# A Helical Minibinder Against an ESX-1 Secretion-Associated Protein

The starting design is a 68-residue minibinder that lays its third and fourth helices against a largely helical surface of an ESX-1 secretion-associated protein from Mycobacteriaceae.

Target: MSADAFLNAMDDLFGAARQHGVSHSDTVRGMTPPPAPANWQSRAAEHLQERTQSLSRTNAAFAAEDDRVRSRVDAVSAAVNQGKTQMTSIKTDYRINRARLASVPNDPEVAARIAQLDRVRMQDGANTVQHTQSNLSAAMR

Starting design: DDFEEELEKLSPEEKIETLDKAEKNAKDETARLAYKLMKGNVRFQKALDDEDFEEIVKAAEEFKKALQ

Predicted structure:
């Protein structure tokens, strides 16, 4: 399996969360029409807050639970956004460095360096997924 | 905490078995999903430790299914 295919498979786990959570300025820099209304991470937090407020207006105990739910939603959003951003950095760095090595004629030492780069960046991608999955599991407990 | 500490002492296969039982005995959907994610993490970590990148992809697909 190529390192590109592997890194794309790891990146696919994160879906579109980065587009919704982070990229207002990136979206506005003249690429495409404005994105769909508000990123879904912010909408999820808003929905949870509204629902909890509606249920707990008459009970102080629910106010404390509302704060916990909001904190957990924020933690999930932050973990997903951090992981997606890190995957983008890993893929960009991999592609730049691989292109530099590939510009040299067939040379066994260069081929060995490409193989090492492939392995290290695939490990970086898998580690990013592992870290994100651990954070999601903790936030959901 | 004691559950996680005892789990950490187990082999990956024993961890999976223990988490299977915890998942089946879970009282709510959130706990069930948490145990599913923990199982995925065990498989992913073992594949990563083995540097078995094809197995890592298989474990990632299992994780995606758990999130659906």
């Amino acid at each position: 399996m190529s390192a590109d295919a592997f890194l794309n498979a790891m990146d696919d786990l994160f879906g579109a969360a980065r587009q919704h959570g982070v990229s207002h300025s990136d979206t506005v820099r003249g690429m495409t029409p404005p994105p769909a209304p508000a990123n879904w991470q912010s909408r999820a937090a808003e929905h949870l807050q509204e629902r909890t407020q509606s249920l707990s207006r008459t009970n102080a105990a629910f106010a404390a639970e509302d704060d916990r739910v909001r904190s957990r939603v924020d933690a999930v959003s932050a973990a997903v956004n951090q992981g997606k951003t890190q995957m983008t950095s890993i893929k960009t760095d991999y592609r730049i460095n691989r292109a530099r090595l590939a510009s040299v004629p067939n040379d066994p030492e260069v081929a060995a360096r490409i193989a090492q780069l492939d392995r290290v960046r695939m490990q970086d991608g898998a580690n990013t997924v592992q870290h994100t999955q651990s954070n999601l599991s903790a936030a959901m407990r | 905490d004691d559950f996680e500490e005892e789990l950490e002492k187990l082999s990956p296969e024993e961890k999976i078995e223990t988490l299977d039982k915890a998942e089946k005995n879970a009282k709510d959907e959130t706990a069930r999903l948490a145990y599913k994610l923990m199982k995925g993490n065990v498989r992913f970590q073992k594949a990563l430790d083995d540097e078995d990148f094809e197995e890592i992809v298989k474990a990632a697909e299992e994780f995606k299914k758990a999130l659906q």

Helix 3 of the binder runs along the target's C-terminal stretch, from Ala126 to Arg141. Helix 4 covers the target's Met1, Phe6, Met10 and Leu13 and also reaches that C-terminal stretch, while helix 1 supplies a salt bridge. All structures and binding effects here are model predictions, so experiments might show something different.

Each variant is built on the running best and compared with it. Mutations always refer to the binder.

## The two contact helices

What does F53Y, adding a hydroxyl to a ring on helix 4, do? It is predicted to strengthen binding greatly, and the variant becomes the running best. Tyr53 keeps the packing against the target's Phe6 and Met122 but lets go of Gln123, while the binder's Leu48 settles against target Ala126. A polar tip may suit this edge of the hydrophobic patch, though no new hydrogen bond accounts for the effect.

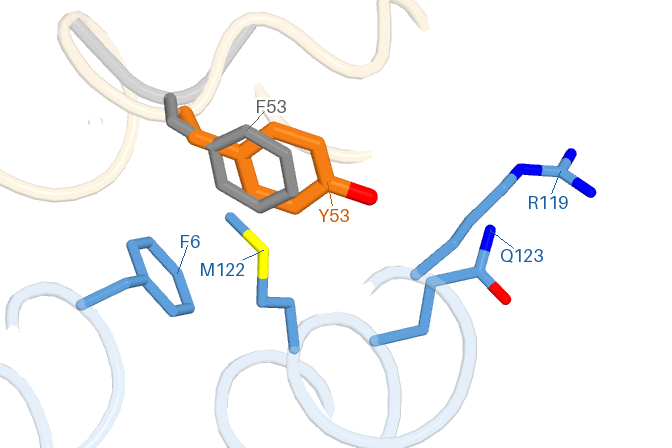
F53Y near target Phe6, Arg119, Met122 and Gln123, with the old side chain gray and overlaid on the new pose, the new one orange and target residues blue. Each close-up shows one of several predicted models, with close polar atoms joined by dashes; a bond that most other predictions lack is treated as absent in the text.

How about N41S on helix 3 with E51W in the following loop? This variant is predicted to bind far more weakly and has no reliable pose. Asn41 had packed against the target's Gln133 and hydrogen-bonded to Ser137, while Glu51 only grazed Gln123. Serine may be too short for that bond, but the bulky tryptophan could also be responsible.

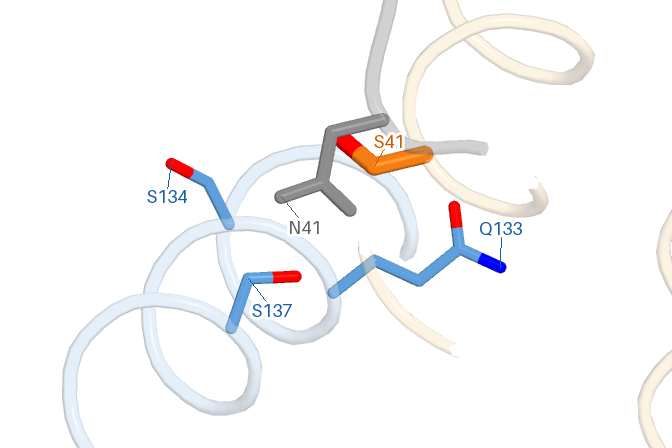
N41S beside target Gln133, Ser134 and Ser137.

What follows from F44Q on helix 3 and K64Y on helix 4? A large predicted loss. Phe44 spanned the target's Ala126, Val129, Gln130 and Gln133, whereas glutamine retains only Gln130, probably a poor substitute for a broad nonpolar ring. Tyr64 hardly reaches target Leu13, where lysine had packed. The hydrogen bond from the binder's Gln45 to Gln130 also disappears, along with packing by its Ile56 and Ala60.

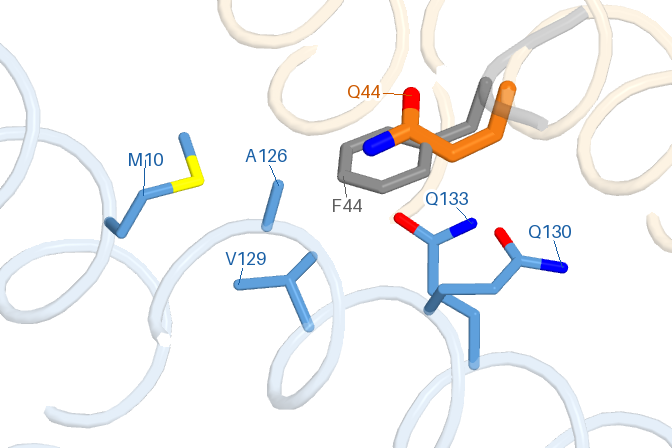
F44Q among target Met10, Ala126, Val129, Gln130 and Gln133.

And A34K on helix 3 combined with I56A on helix 4? The pair is predicted to weaken binding. Lys34 gives up alanine's packing against the target's Met140 and Arg141, and Ala56 merely brushes Phe6, where isoleucine touched Phe6, Met10 and Ala126. The binder's Asn41 also loses its contacts. A hollow at position 56 and a positive charge near Arg141 are both plausible causes.

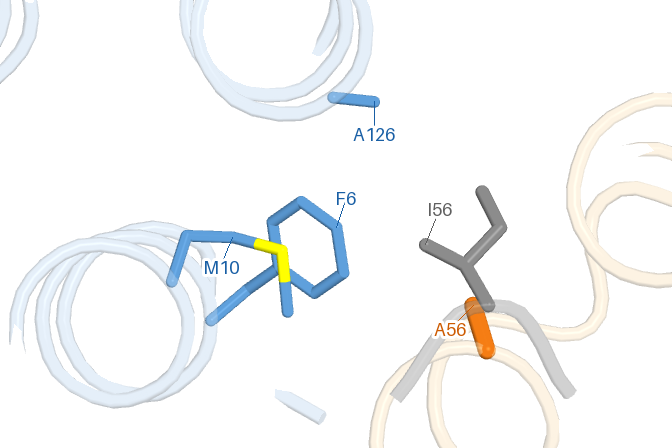
I56A facing target Phe6, Met10 and Ala126.

## The chain ends and helix 3

What happens with tryptophan near both ends, E4W and L67W? Predicted binding is much weaker, and the pose becomes uncertain. Glu4 on helix 1 had formed the salt bridge with the target's Arg141. Leu67, at the end of helix 4, had packed against target Trp40, with backbone hydrogen bonds to target Arg43 and His47. Lost charge pairing, added bulk or both may matter.

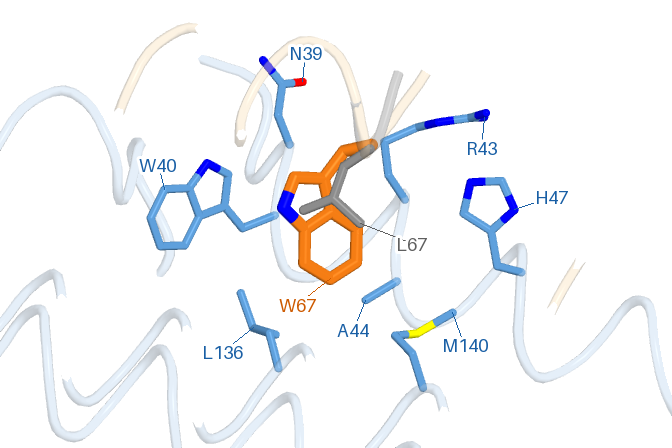
L67W overlaid on the earlier pose, near target Trp40, Arg43, His47 and Leu136.

How does helix 3 respond to T30N and N41P? The result is a steep predicted loss, with no dependable placement on the target. Thr30 had rested against the target's Arg51 and Met140, and Asn41 had bonded to Ser137. Proline cannot make that side-chain bond and tends to disrupt helices, though its effect is not isolated here.

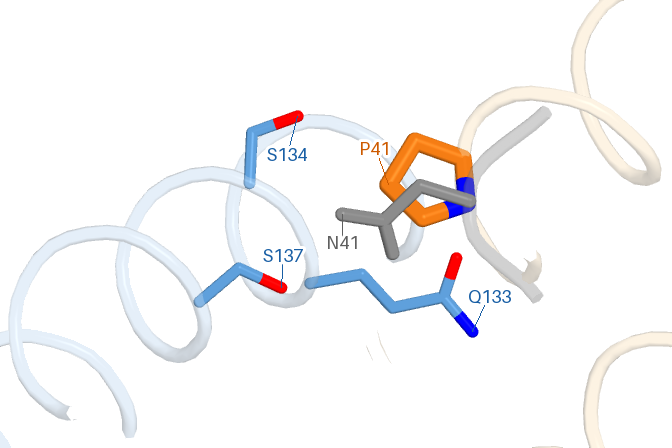
N41P beside target Gln133, Ser134 and Ser137.

What if two leucines change, through L48M on helix 3 and L67E on helix 4? The variant is predicted to bind much more weakly, and its pose is unresolved. Leu48 had packed against the target's Ala126 and Leu67 against Trp40. Methionine stays hydrophobic, so placing a carboxylate by the tryptophan looks like the harsher change, but that is an inference.

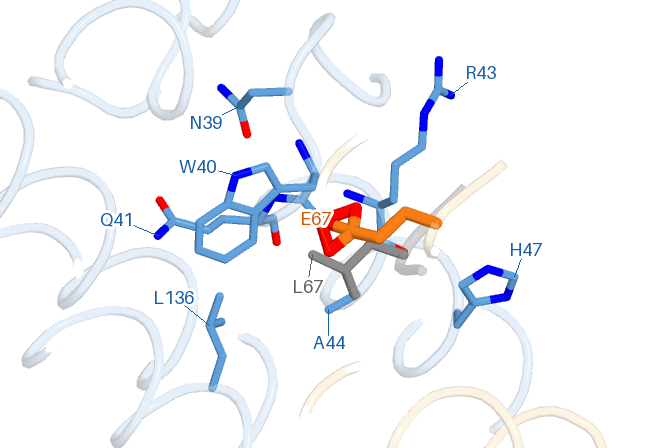
L67E near target Trp40, Arg43, His47 and Leu136.

Where do A34Q on helix 3 and E54D on helix 4 lead? To a predicted gain, and both mutations join the running best. Gln34 only skims the target's Arg141, where alanine packed against it and Met140. Asp54, like the longer glutamate, just grazes target Met1. The binder's Asn41 and Leu48 lose some packing too, so the contacts do not explain this result.

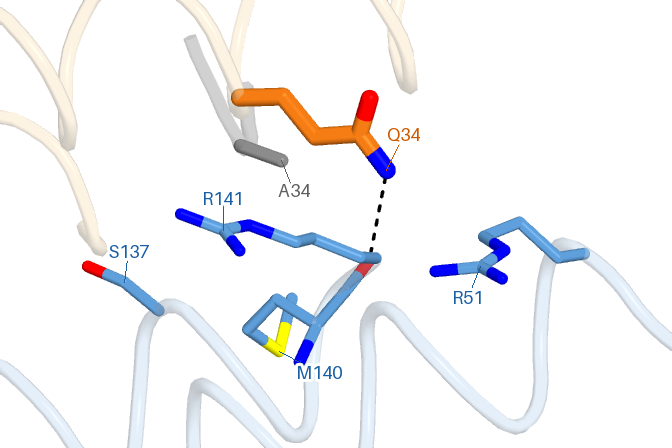
A34Q near target Arg51, Ser137, Met140 and Arg141.

## The face of helix 4

What comes of replacing two rings on helix 4, with Y53E and F63L? Binding is predicted to weaken sharply, and no trustworthy pose emerges. Tyr53 had covered the target's Phe6 and Met122, and Phe63 its Gln133 and Leu136. One site receives a charge and the other a smaller side chain, and either could undermine the packing.

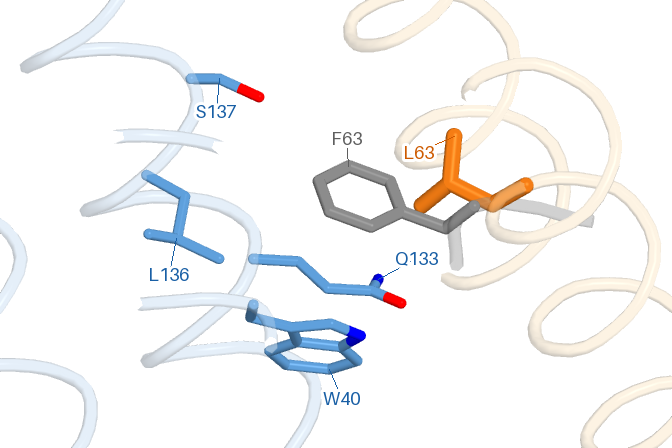
F63L overlaid on the earlier pose, among target Trp40, Gln133, Leu136 and Ser137.

What about F63I alone? It too is predicted to bind far more weakly. Ile63 leaves the target's Gln133 and Leu136 for Leu13, and the binder shifts. New contacts form with target Met10 and Ala17, but the hydrogen bond from the binder's Asn41 to Ser137 breaks. Hydrophobicity alone seems insufficient here.

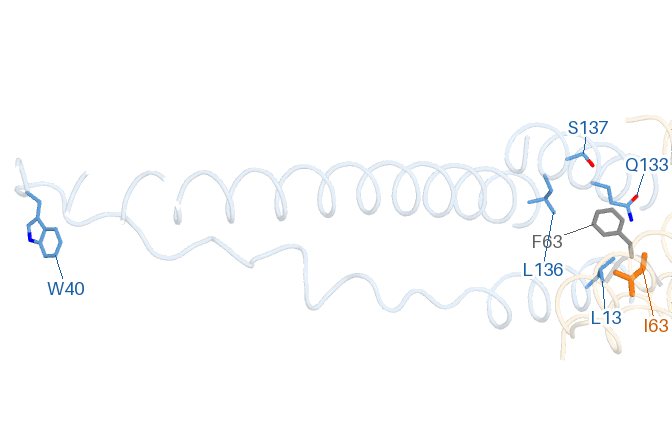
F63I among target Leu13, Trp40, Gln133, Leu136 and Ser137.

And a small polar residue there, F63S? The predicted loss is again large. Ser63 makes no lasting contact with the target, even though the binder's Leu37, Asn41 and Phe44 pick up packing. Together, these variants suggest that the site needs phenylalanine's reach and flat shape.

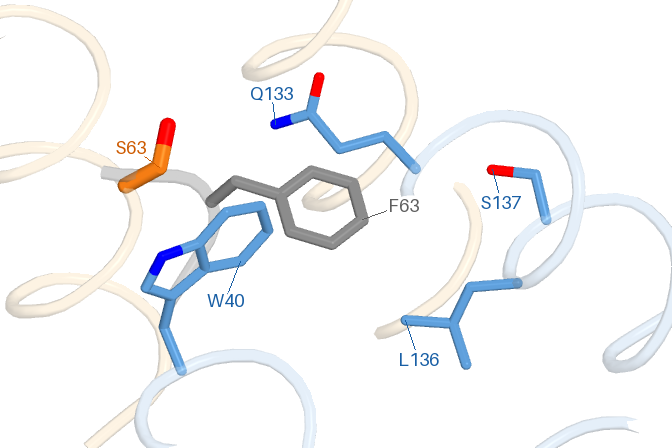
F63S near target Trp40, Gln133, Leu136 and Ser137.

How does helix 4 take D54E with L67P? The combination is predicted to weaken binding severely, leaving the pose in doubt. D54E restores the original glutamate at a position that scarcely meets the target's Met1. Proline replaces a leucine that packed on target Trp40 and made a backbone hydrogen bond to target Arg43, and it may distort the end of the helix.

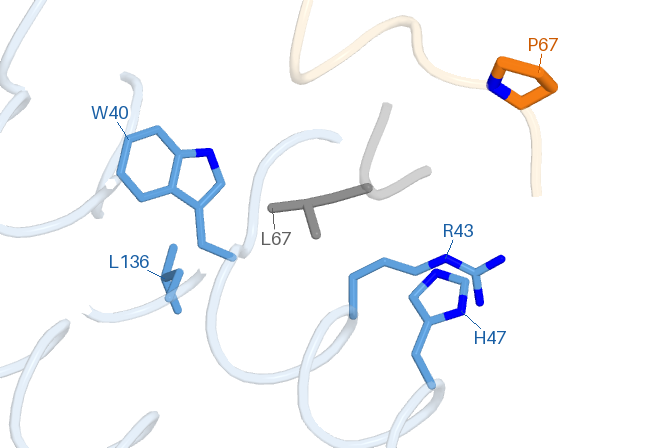
L67P overlaid on the earlier pose, near target Trp40, Arg43, His47 and Leu136.

What does a larger side chain do in I56F? It brings a large predicted loss. Phe56 keeps the target's Phe6, Met10 and Ala126 and adds Val129, and helix 3 gains contacts with target Met140 and Gln133. However, the binder's Phe44 leaves Ala126 and its Asn41 stops bonding to Ser137. The ring may crowd its neighbors, so more contact need not mean a better fit.

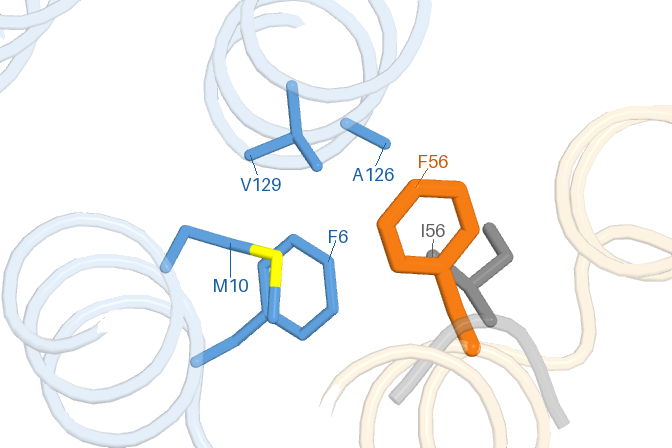
I56F among target Phe6, Met10, Ala126 and Val129.

What happens when Y53F accompanies E61K, also on helix 4? The variant is predicted to bind much more weakly. Phe53 retains the target's Phe6 and Met122 and adds Arg119, while position 61 has no stable target contact with either charge. The binder's Phe63 slips off Leu136, and its Phe44 gains Met10. This pair cannot separate the missing hydroxyl from the charge reversal.

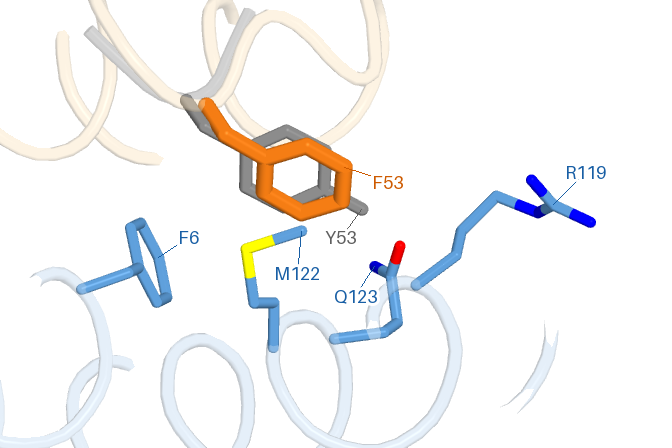
Y53F near target Phe6, Arg119, Met122 and Gln123.

How do E51A in the loop and A60V on helix 4 fare? They give a heavy predicted loss and no convincing pose. Glu51 had only lightly touched the target's Gln123, while Ala60 sat against Leu13. Branched valine may not fit that close approach, although losing the loop's charge could also count.

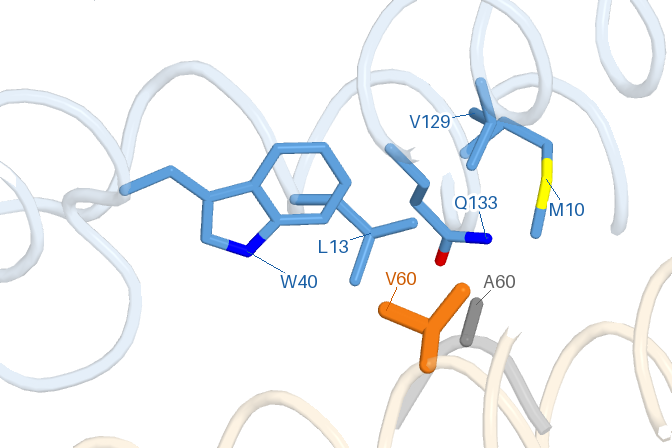
A60V overlaid on the earlier pose, among target Met10, Leu13, Trp40, Val129 and Gln133.

## The periphery and the Phe6 and Leu13 patches

What about D1S at the N-terminus and R43K on helix 3? This variant is predicted to bind more tightly, and it becomes the running best. Neither position holds a steady target contact before or after. The effect may be indirect, perhaps through charge or helix stability, and neither mutation can be credited alone.

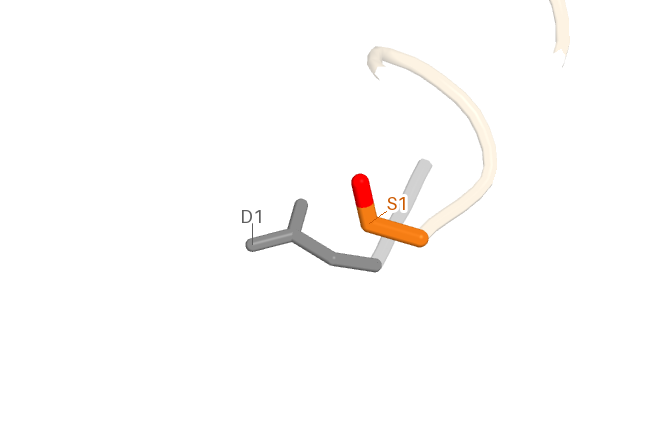
D1S, with no target residue close enough to be drawn.

What results from two phenylalanines, L48F on helix 3 and Y53F on helix 4? Predicted binding falls a long way. Phe48 packs against the target's Gln123, Ala126 and Asn127, where leucine made only glancing contacts, and the binder's Lys64 packs on Leu13. Phe53 touches Phe6 and Met122 as tyrosine did. The added packing evidently does not rescue the pair.

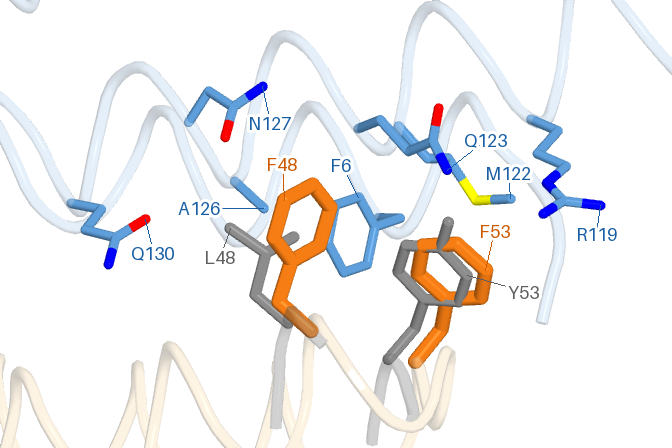
L48F and Y53F near target Phe6, Met122, Gln123, Ala126 and Asn127.

What does Y53F do on its own? It is predicted to weaken binding greatly, mirroring the opposite mutation. Both rings pack against the target's Phe6 and Met122, so the contacts offer no explanation. Still, the hydroxyl is now isolated as important, and its removal could account for the other variants containing Y53F.

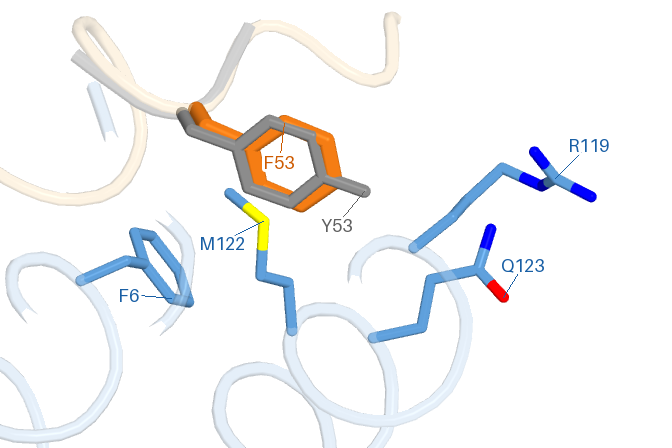
Y53F alone, near target Phe6, Arg119, Met122 and Gln123.

And K64V, near the end of helix 4? The variant is predicted to bind far more weakly. Val64 packs against the target's Trp40, where lysine just brushed Leu13, and the binder's Val57 gains target Ala9 and Met10. These additions do not explain the loss, though valine's poorer helix-forming tendency might contribute.

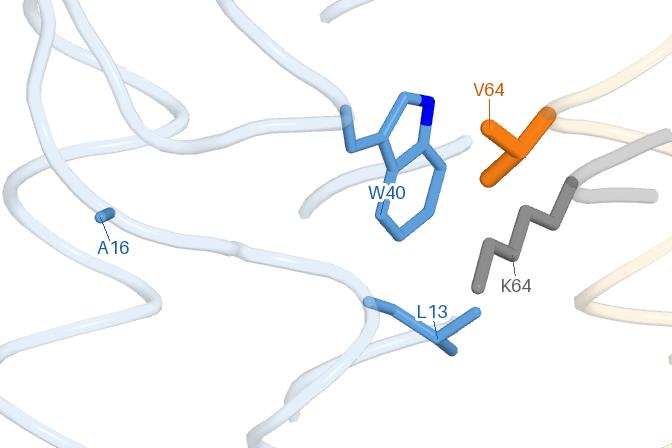
K64V near target Leu13, Ala16 and Trp40.

## The interface as a whole

The overall best design carries D1S, A34Q, R43K, F53Y and E54D. It is predicted to bind far more tightly than the starting design, with a confidently modelled interface.

Final design: SDFEEELEKLSPEEKIETLDKAEKNAKDETARLQYKLMKGNVKFQKALDDEDYDEIVKAAEEFKKALQ

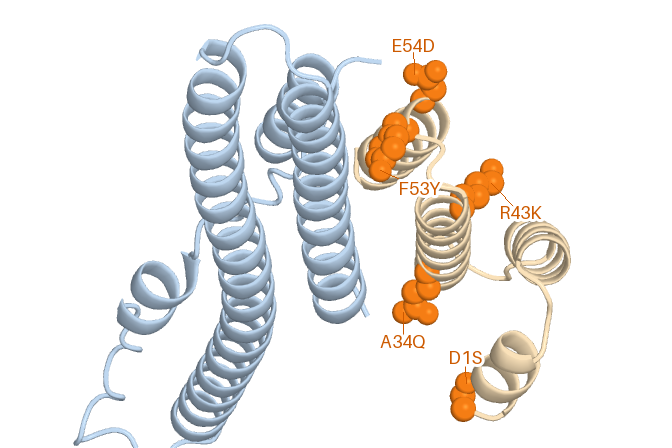
The final complex, with the target pale blue, the binder pale orange and side chains that differ from the start as orange spheres.

On helix 4, the predictions favor tyrosine at binder position 53 against the target's Phe6 and Met122, and phenylalanine at 63 against Gln133 and Leu136. Between them they favor modest hydrophobic side chains: Ile56 on the target's Phe6, Met10 and Ala126, Val57 on Met1 and Phe6, and little Ala60 on Leu13.

On helix 3, the favored design lays Phe44 across the target's Ala126, Val129 and Gln130, and Leu37 on Met140. Its Asn41 and Gln45 hydrogen-bond to Ser137 and Gln130, and Glu51 in the loop forms a salt bridge with Arg119. These roles are less certain, since the positions changed only in pairs or not at all.

The predictions argue most clearly against removing the hydroxyl at 53, replacing the ring at 63 with a smaller side chain, or putting phenylalanine at 56 or valine at 64. Paired mutations also counsel against helical prolines and against replacing Leu67. Above all, they favor side chains that fit closely over those that simply add contact.